# Designing a minibinder against a bacterial cysteine methyltransferase

The binding site on this bacterial cysteine methyltransferase mixes nonpolar side chains with charged groups and polar loops. A binder must cover the oily surfaces while offering new partners to any polar groups it separates from water. Our starting point is a helical minibinder of 89 residues.

Target sequence: MPVSEKQYQERVYEIVRKIPEGKVMTYGQIAEILGQGYTPRTVGYVMNASNTDDVPWQRVINAKGGCSTAKITMIVDLQQNLLEDEGIEFNESGYCDLDVYRWYPEGYEEEDDEQPTLFGS

Starting binder: MSKAEKFIEKLMRELKPFSLRERVAIFRKMMSEVFERNGEEVLEFMERDAREGKDEEGFLERFFEELGEEIEEVLEEVLKKARKEKENR

Here is the predicted structure of the unmutated complex.
Amino acid sequence: MPVSEKQYQERVYEIVRKIPEGKVMTYGQIAEILGQGYTPRTVGYVMNASNTDDVPWQRVINAKGGCSTAKITMIVDLQQNLLEDEGIEFNESGYCDLDVYRWYPEGYEEEDDEQPTLFGS
Amino acid sequence: MSKAEKFIEKLMRELKPFSLRERVAIFRKMMSEVFERNGEEVLEFMERDAREGKDEEGFLERFFEELGEEIEEVLEEVLKKARKEKENR
């Protein structure tokens, strides 16, 4: 069922606001939680449109553990710097270890036969 | 040169006087306002873009290509405000 554009965005932001400092979620995690009408890509668009200080947009990254929301390097550089300031370590290729830093909202713990991020998408 | 490429060149040129944090804030404010003013069109584009299965890395460029006129209108307004704030510093 279609929702208004503002409701579409706000449902994403409600999840993102809960991500603790020093932790991250992937676009796919958020899309899976929200269900029909959301994909990792549409969540990515919505994250690029966040404009308030109470939405920690930097804490949403790709399934490889990297900051690649767009080809615009100024966003990638700032996002990684912000996460490093929160204590997240990135390897030389620009990926963090999602086994260490991935966060699950209450009621959405990893109980499925999902592969670790090292082998999954 | 595509519309997206021309827009990105203009954006980077206009952002040159601003710090990295200011540039990102201006960009995000621009995007937020485009969503606000053009909500139904943006949502329709996002759903279509996701359904067509196009290259993940090019999605902002496709957004700029599709909504270029709407984005340029907003960019001029956002830049005007950002310049005033920088002058008032």

All structures and binding effects here are computed predictions, which only experiments could confirm. Each design makes one edit to the running best, initially the starting binder, and is compared with it. Target residues are always labelled as such; all others belong to the binder.

## 1. F45M

F45, in helix 2, rests against target Y45, and the edit replaces its ring with a flexible methionine. The design is inferior by the score and is set aside. No reliable bound structure emerges, so the new contacts are unknown. An aromatic ring probably matches the tyrosine better than a thin chain does.

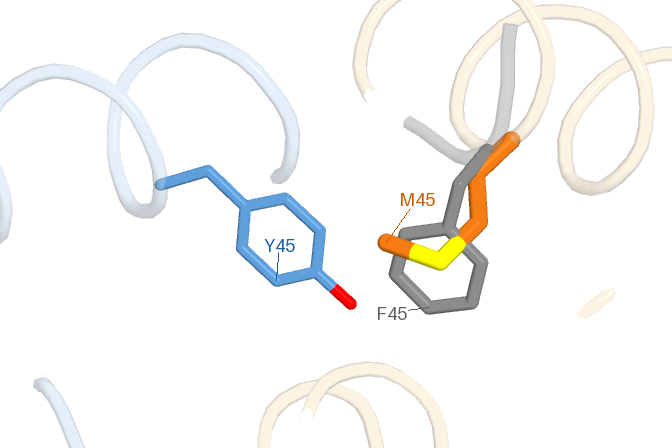
F45M beside target Y45, overlaid on the earlier pose, with the old side chain gray, the new one orange and the target residue blue. In every panel, a dashed line is a polar contact in that particular model; the description keeps to bonds found in a majority of the models.

## 2. E61R

In helix 3, E61 lies against target K71. Arginine reverses its charge. By the score the result is inferior, and glutamate stays. The variant's placement is uncertain, but bringing a positive group toward a lysine plausibly replaces attraction with repulsion.

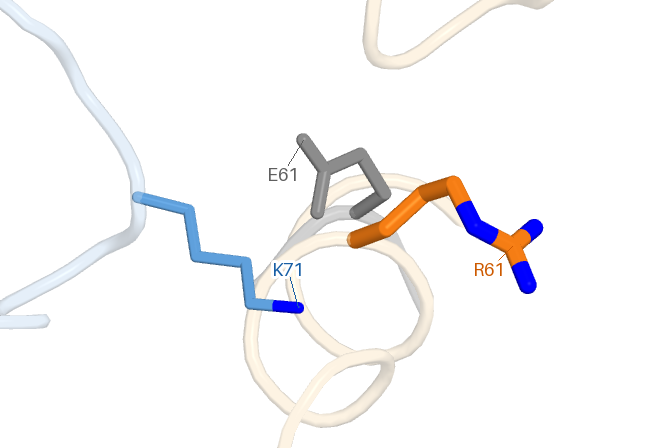
The E61R edit with target K71.

## 3. F35R

F35 reaches from helix 2 to target E5, Q9, Y45 and A49. Here it becomes arginine, which is long and positively charged. This design is far inferior by the score and is dropped. Its contacts cannot be read with confidence. Although target E5 offers an opposite charge, that may not repay the cost of losing the ring and partly burying arginine.

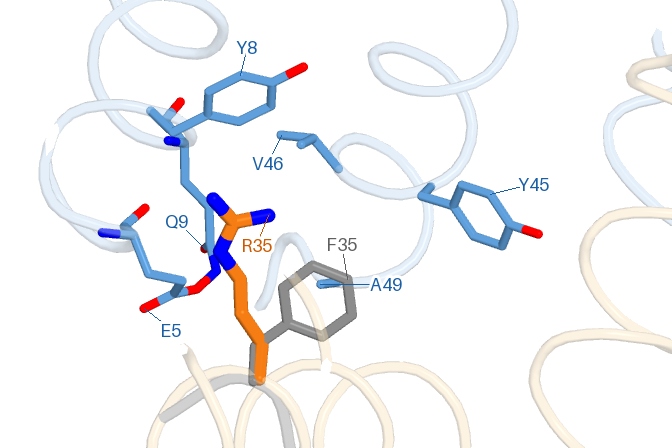
F35R overlaid on the earlier pose, among target E5, Y8, Q9, Y45, V46 and A49.

## 4. F35V

The same ring, touching target E5, Q9, Y45 and A49, now gives way to a small, nonpolar valine. The score rates this far inferior, so F35 remains. There is no dependable model of the complex. Together, the two substitutions suggest that neither length nor hydrophobicity suffices, and that the position needs a broad nonpolar face.

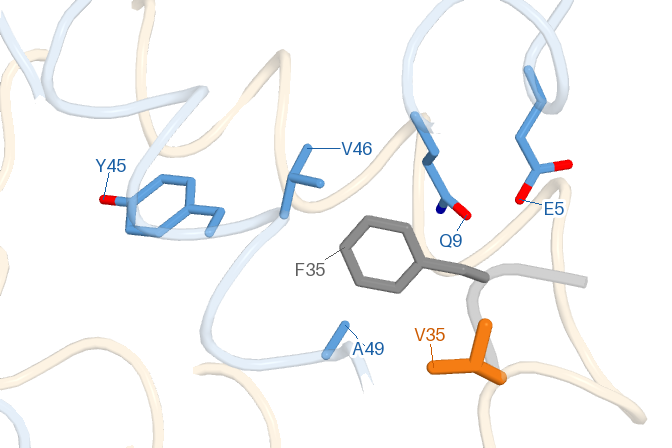
F35V with target E5, Q9, Y45, V46 and A49.

## 5. E56Y

E56, at the start of helix 3, only grazes target R41. Tyrosine exchanges its carboxylate for a neutral aromatic group. The design proves inferior by the score and is not kept. Where the tyrosine settles is unclear. A negative charge near the arginine may be useful even with little direct contact.

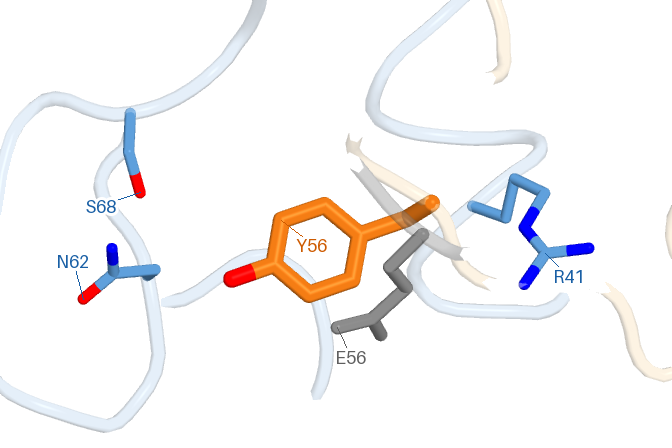
E56Y superimposed on the earlier pose, with target R41, N62 and S68.

## 6. V24L

V24, in helix 2, nestles against target W57, M74 and L78. Leucine preserves its nonpolar character and adds one carbon. The outcome is far inferior by the score, and valine is retained. The prediction yields no trustworthy arrangement, but crowding is a reasonable guess: in a snug space, a longer side chain can hold two surfaces apart.

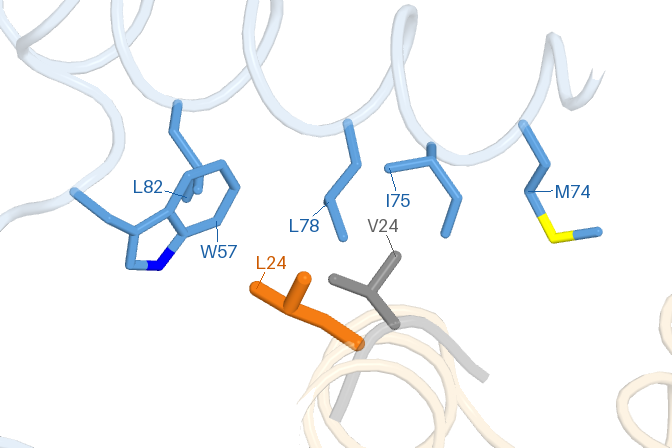
V24L among target W57, M74, I75, L78 and L82.

## 7. F27M

F27, also in helix 2, contacts target I72, M74 and I75. Methionine offers this oily patch a more pliable partner. By the score the design is inferior, leaving the running best unchanged. Its binding geometry is unresolved. A rigid ring may cover the patch better, and it has less freedom to lose on binding.

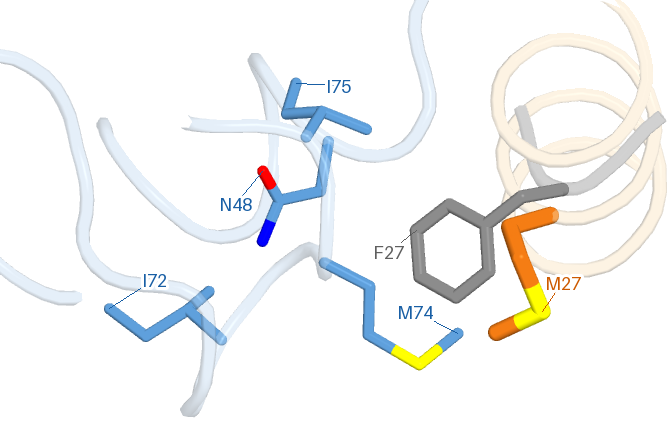
F27M with target N48, I72, M74 and I75.

## 8. D49P

Proline replaces D49, which sits late in helix 2. The aspartate forms a salt bridge and a backbone hydrogen bond with target R41, plus a hydrogen bond to target Y45. The variant is inferior by the score and is discarded. It cannot be placed reliably. Proline both removes the carboxylate and tends to disrupt helices, and either effect could be responsible.

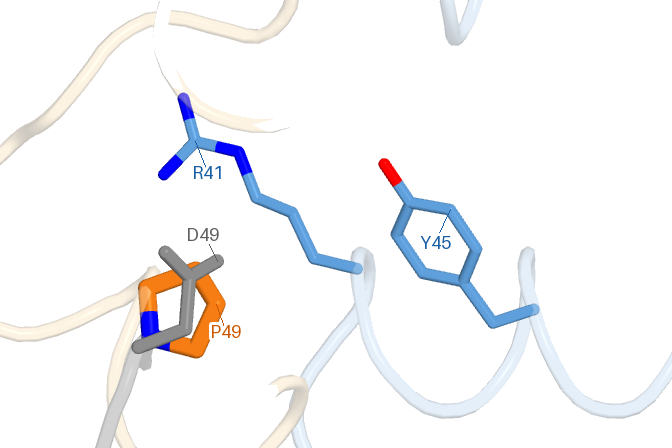
D49P beside target R41 and Y45.

## 9. R28T

From helix 2, R28 hydrogen-bonds to the backbone of target M47 and S50, makes another hydrogen bond to target S50, and leans on target N48 and W57. The edit shortens it to threonine. This is far inferior by the score, so arginine stays. No clear binding mode is predicted. Threonine presumably lacks the reach and the multiple donors needed for that network.

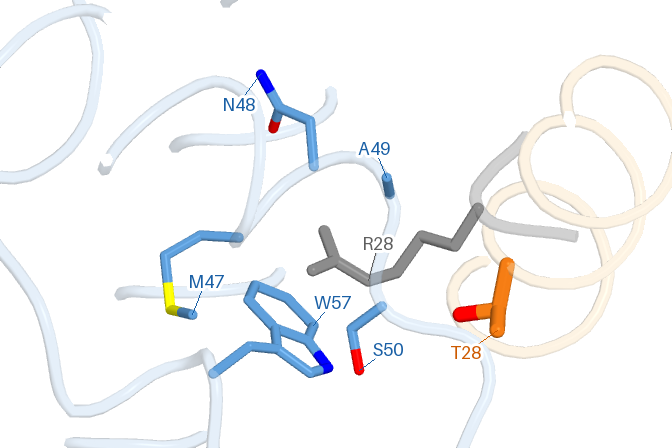
R28T with target M47, N48, A49, S50 and W57.

## 10. L20K

L20, early in helix 2, meets target M74 and L78. Lysine substitutes an unbranched chain with a charged tip. The design comes out far inferior by the score and is set aside. Its contacts are uncertain, but a charge is costly to remove from water, and these nonpolar neighbours would offer little compensation.

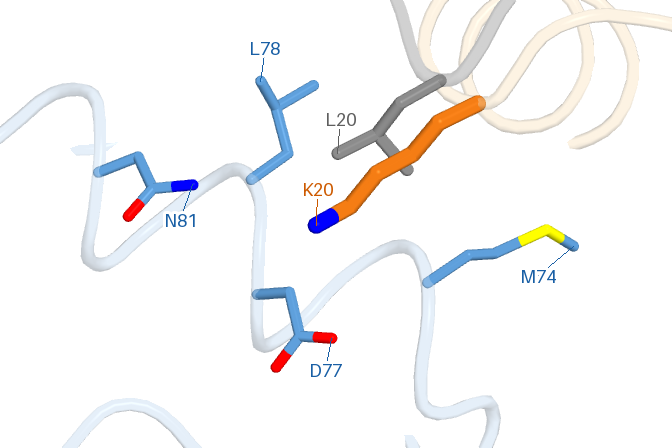
L20K near target M74, D77, L78 and N81.

## 11. L60I

L60, in helix 3, touches target A70 and is changed to its isomer, isoleucine. The two designs are about level by the score, and the running best keeps leucine. I60 contacts target N48 instead, while F27 loses its contact with target I72. The position seems to tolerate this change of shape, perhaps because gains and losses offset each other.

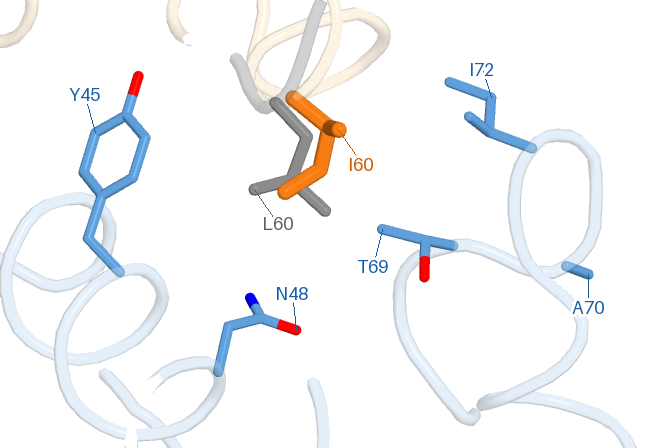
L60I with target Y45, N48, T69, A70 and I72.

## 12. F27L

This edit puts leucine, a branched residue well suited to helices, where F27 meets target I72, M74 and I75. The result is inferior by the score, and F27 stays. The modelled complex is too uncertain to interpret. Since methionine also falls short, the ring's size or flatness probably matters beyond simple hydrophobicity.

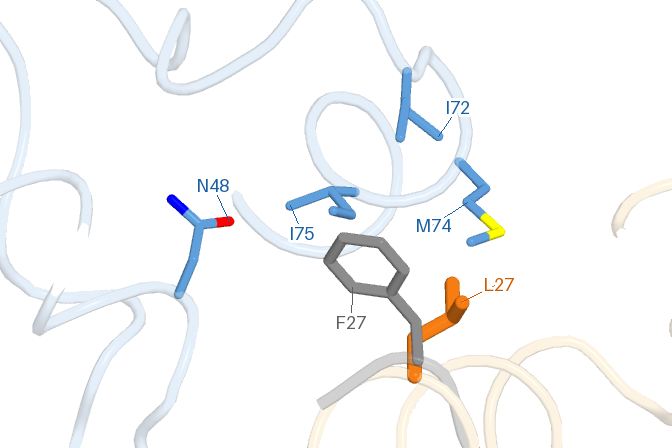
F27L overlaid on the earlier pose, with target N48, I72, M74 and I75.

## 13. M46Q

M46, in helix 2, lies against target Y8 and Y45. Glutamine has a similar length but ends in a polar amide. By the score this design is far inferior, and it is dropped. No convincing pose is available. The similarity in size points to polarity as the likely cause, since an amide against two rings may lack hydrogen-bond partners.

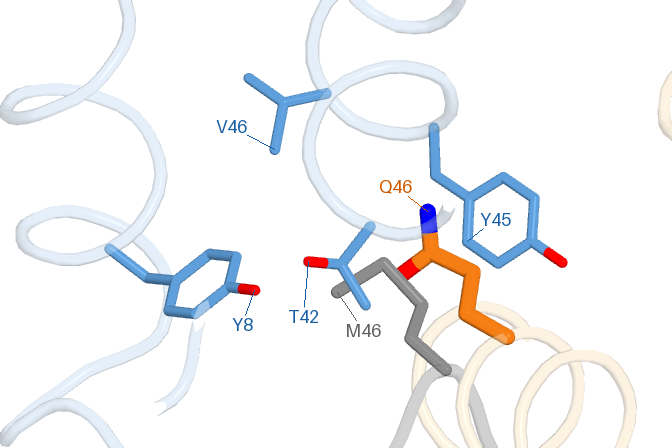
M46Q among target Y8, T42, Y45 and V46.

## 14. E56D

E56, with its glancing contact to target R41, becomes aspartate, which carries the same charge on a chain one carbon shorter. The design is far superior by the score and becomes the running best.

D56 forms a salt bridge with target R41. Elsewhere, M46 gains a contact with target V46, and L60 with target N48. The shorter chain probably positions its carboxylate better, and aspartate is also well suited to the start of a helix. A role for charge pairing fits the result with neutral tyrosine too.

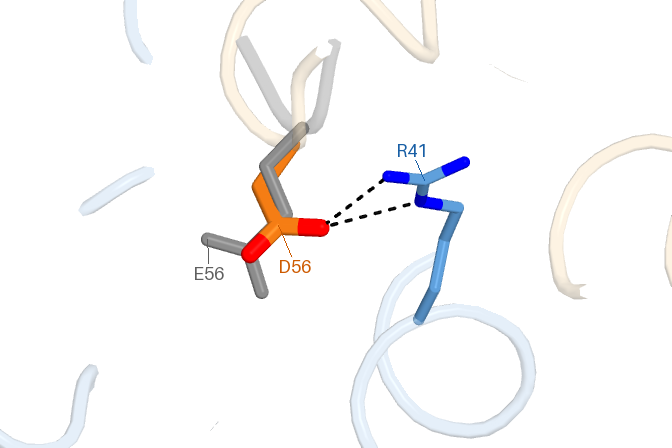
The E56D edit with target R41.

## 15. F45M

With D56 in place, F45 still rests on target Y45, and methionine is tried in this new setting. The design is far inferior by the score, so the running best keeps F45. The new contacts cannot be established. Losses in both backgrounds strengthen the inference that this position favors an aromatic ring.

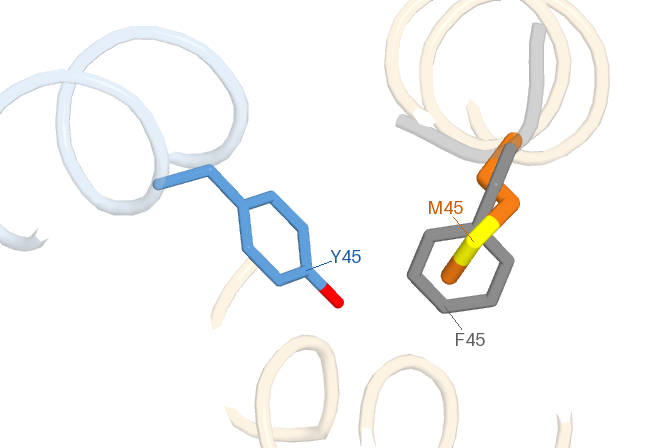
F45M superimposed on the earlier pose, beside target Y45.

## 16. F59S

F59, in helix 3, presses against target R41, G44 and Y45 and makes a backbone hydrogen bond to that tyrosine. Serine replaces its ring with a small hydroxyl group. The design is superior by the score, and S59 joins D56 in the running best.

S59 retains both the hydrogen bond and the contact with target Y45. It no longer touches target R41 or G44, and L60 loses target N48. These lost contacts do not explain the gain. One possibility is that removing the ring gives target R41 more room among its polar partners.

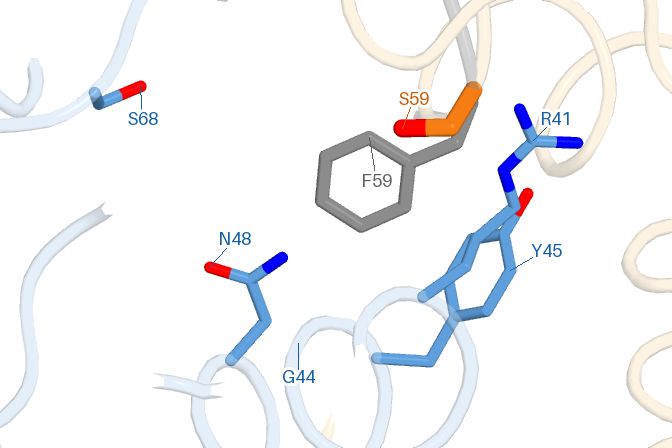
F59S with target R41, G44, Y45, N48 and S68.

## 17. K54L

K54, in the loop between helices 2 and 3, now only brushes target R41. Leucine makes the position nonpolar. The score rates the design far inferior, and lysine stays. There is no reliable pose, and so slight a contact does not explain the loss. Its neighbours G53 and D55 make backbone hydrogen bonds to target R41, so leucine may act by disturbing the loop.

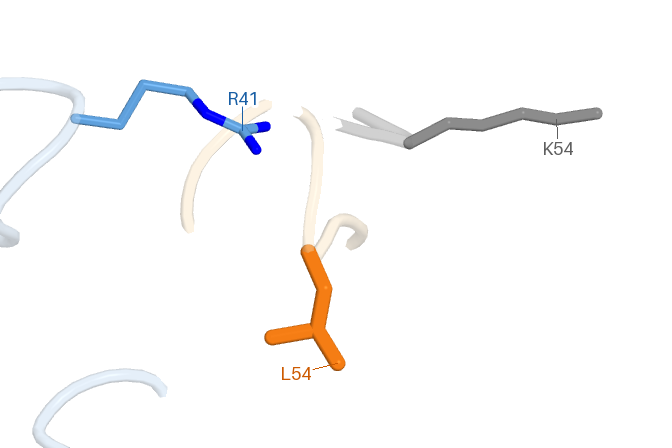
K54L overlaid on the earlier pose, near target R41.

## The final design

The overall best carries E56D and F59S. It is far superior to the starting binder by the score, and its interface is predicted with confidence.

Final sequence: MSKAEKFIEKLMRELKPFSLRERVAIFRKMMSEVFERNGEEVLEFMERDAREGKDDEGSLERFFEELGEEIEEVLEEVLKKARKEKENR

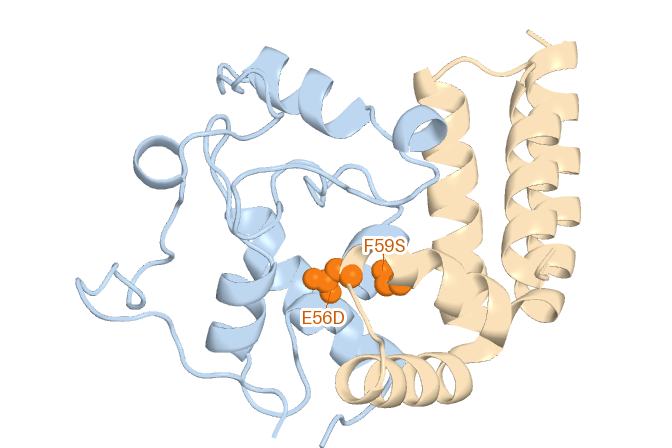
The final complex, with the target pale blue, the binder pale orange and the edited side chains D56 and S59 as orange spheres.

## What this target wants from a binder

The predictions favor a closely fitted nonpolar face on helix 2. L20, V24 and F27 cover the patch formed by target W57, I72, I75 and L78. The preferred side chains are hydrophobic at 20, compact at 24 and aromatic at 27. Around target Y45, the predictions favor rings at 35 and 45 and a nonpolar methionine at 46.

The polar contacts appear to depend on reach as well as charge. Arginine at 28 supplies hydrogen bonds to the backbone of target M47 and S50, aspartates at 49 and 56 pair with target R41, and glutamate at 61 suits target K71. Serine is preferred to phenylalanine at 59, while 60 accepts leucine or isoleucine.

For predicted binding, avoid charged or polar groups at 20, 35 and 46, extra bulk at 24, and loss of the rings at 27, 35 and 45. The predictions also disfavor a short side chain at 28, proline at 49, leucine at 54, tyrosine at 56 and a positive charge at 61.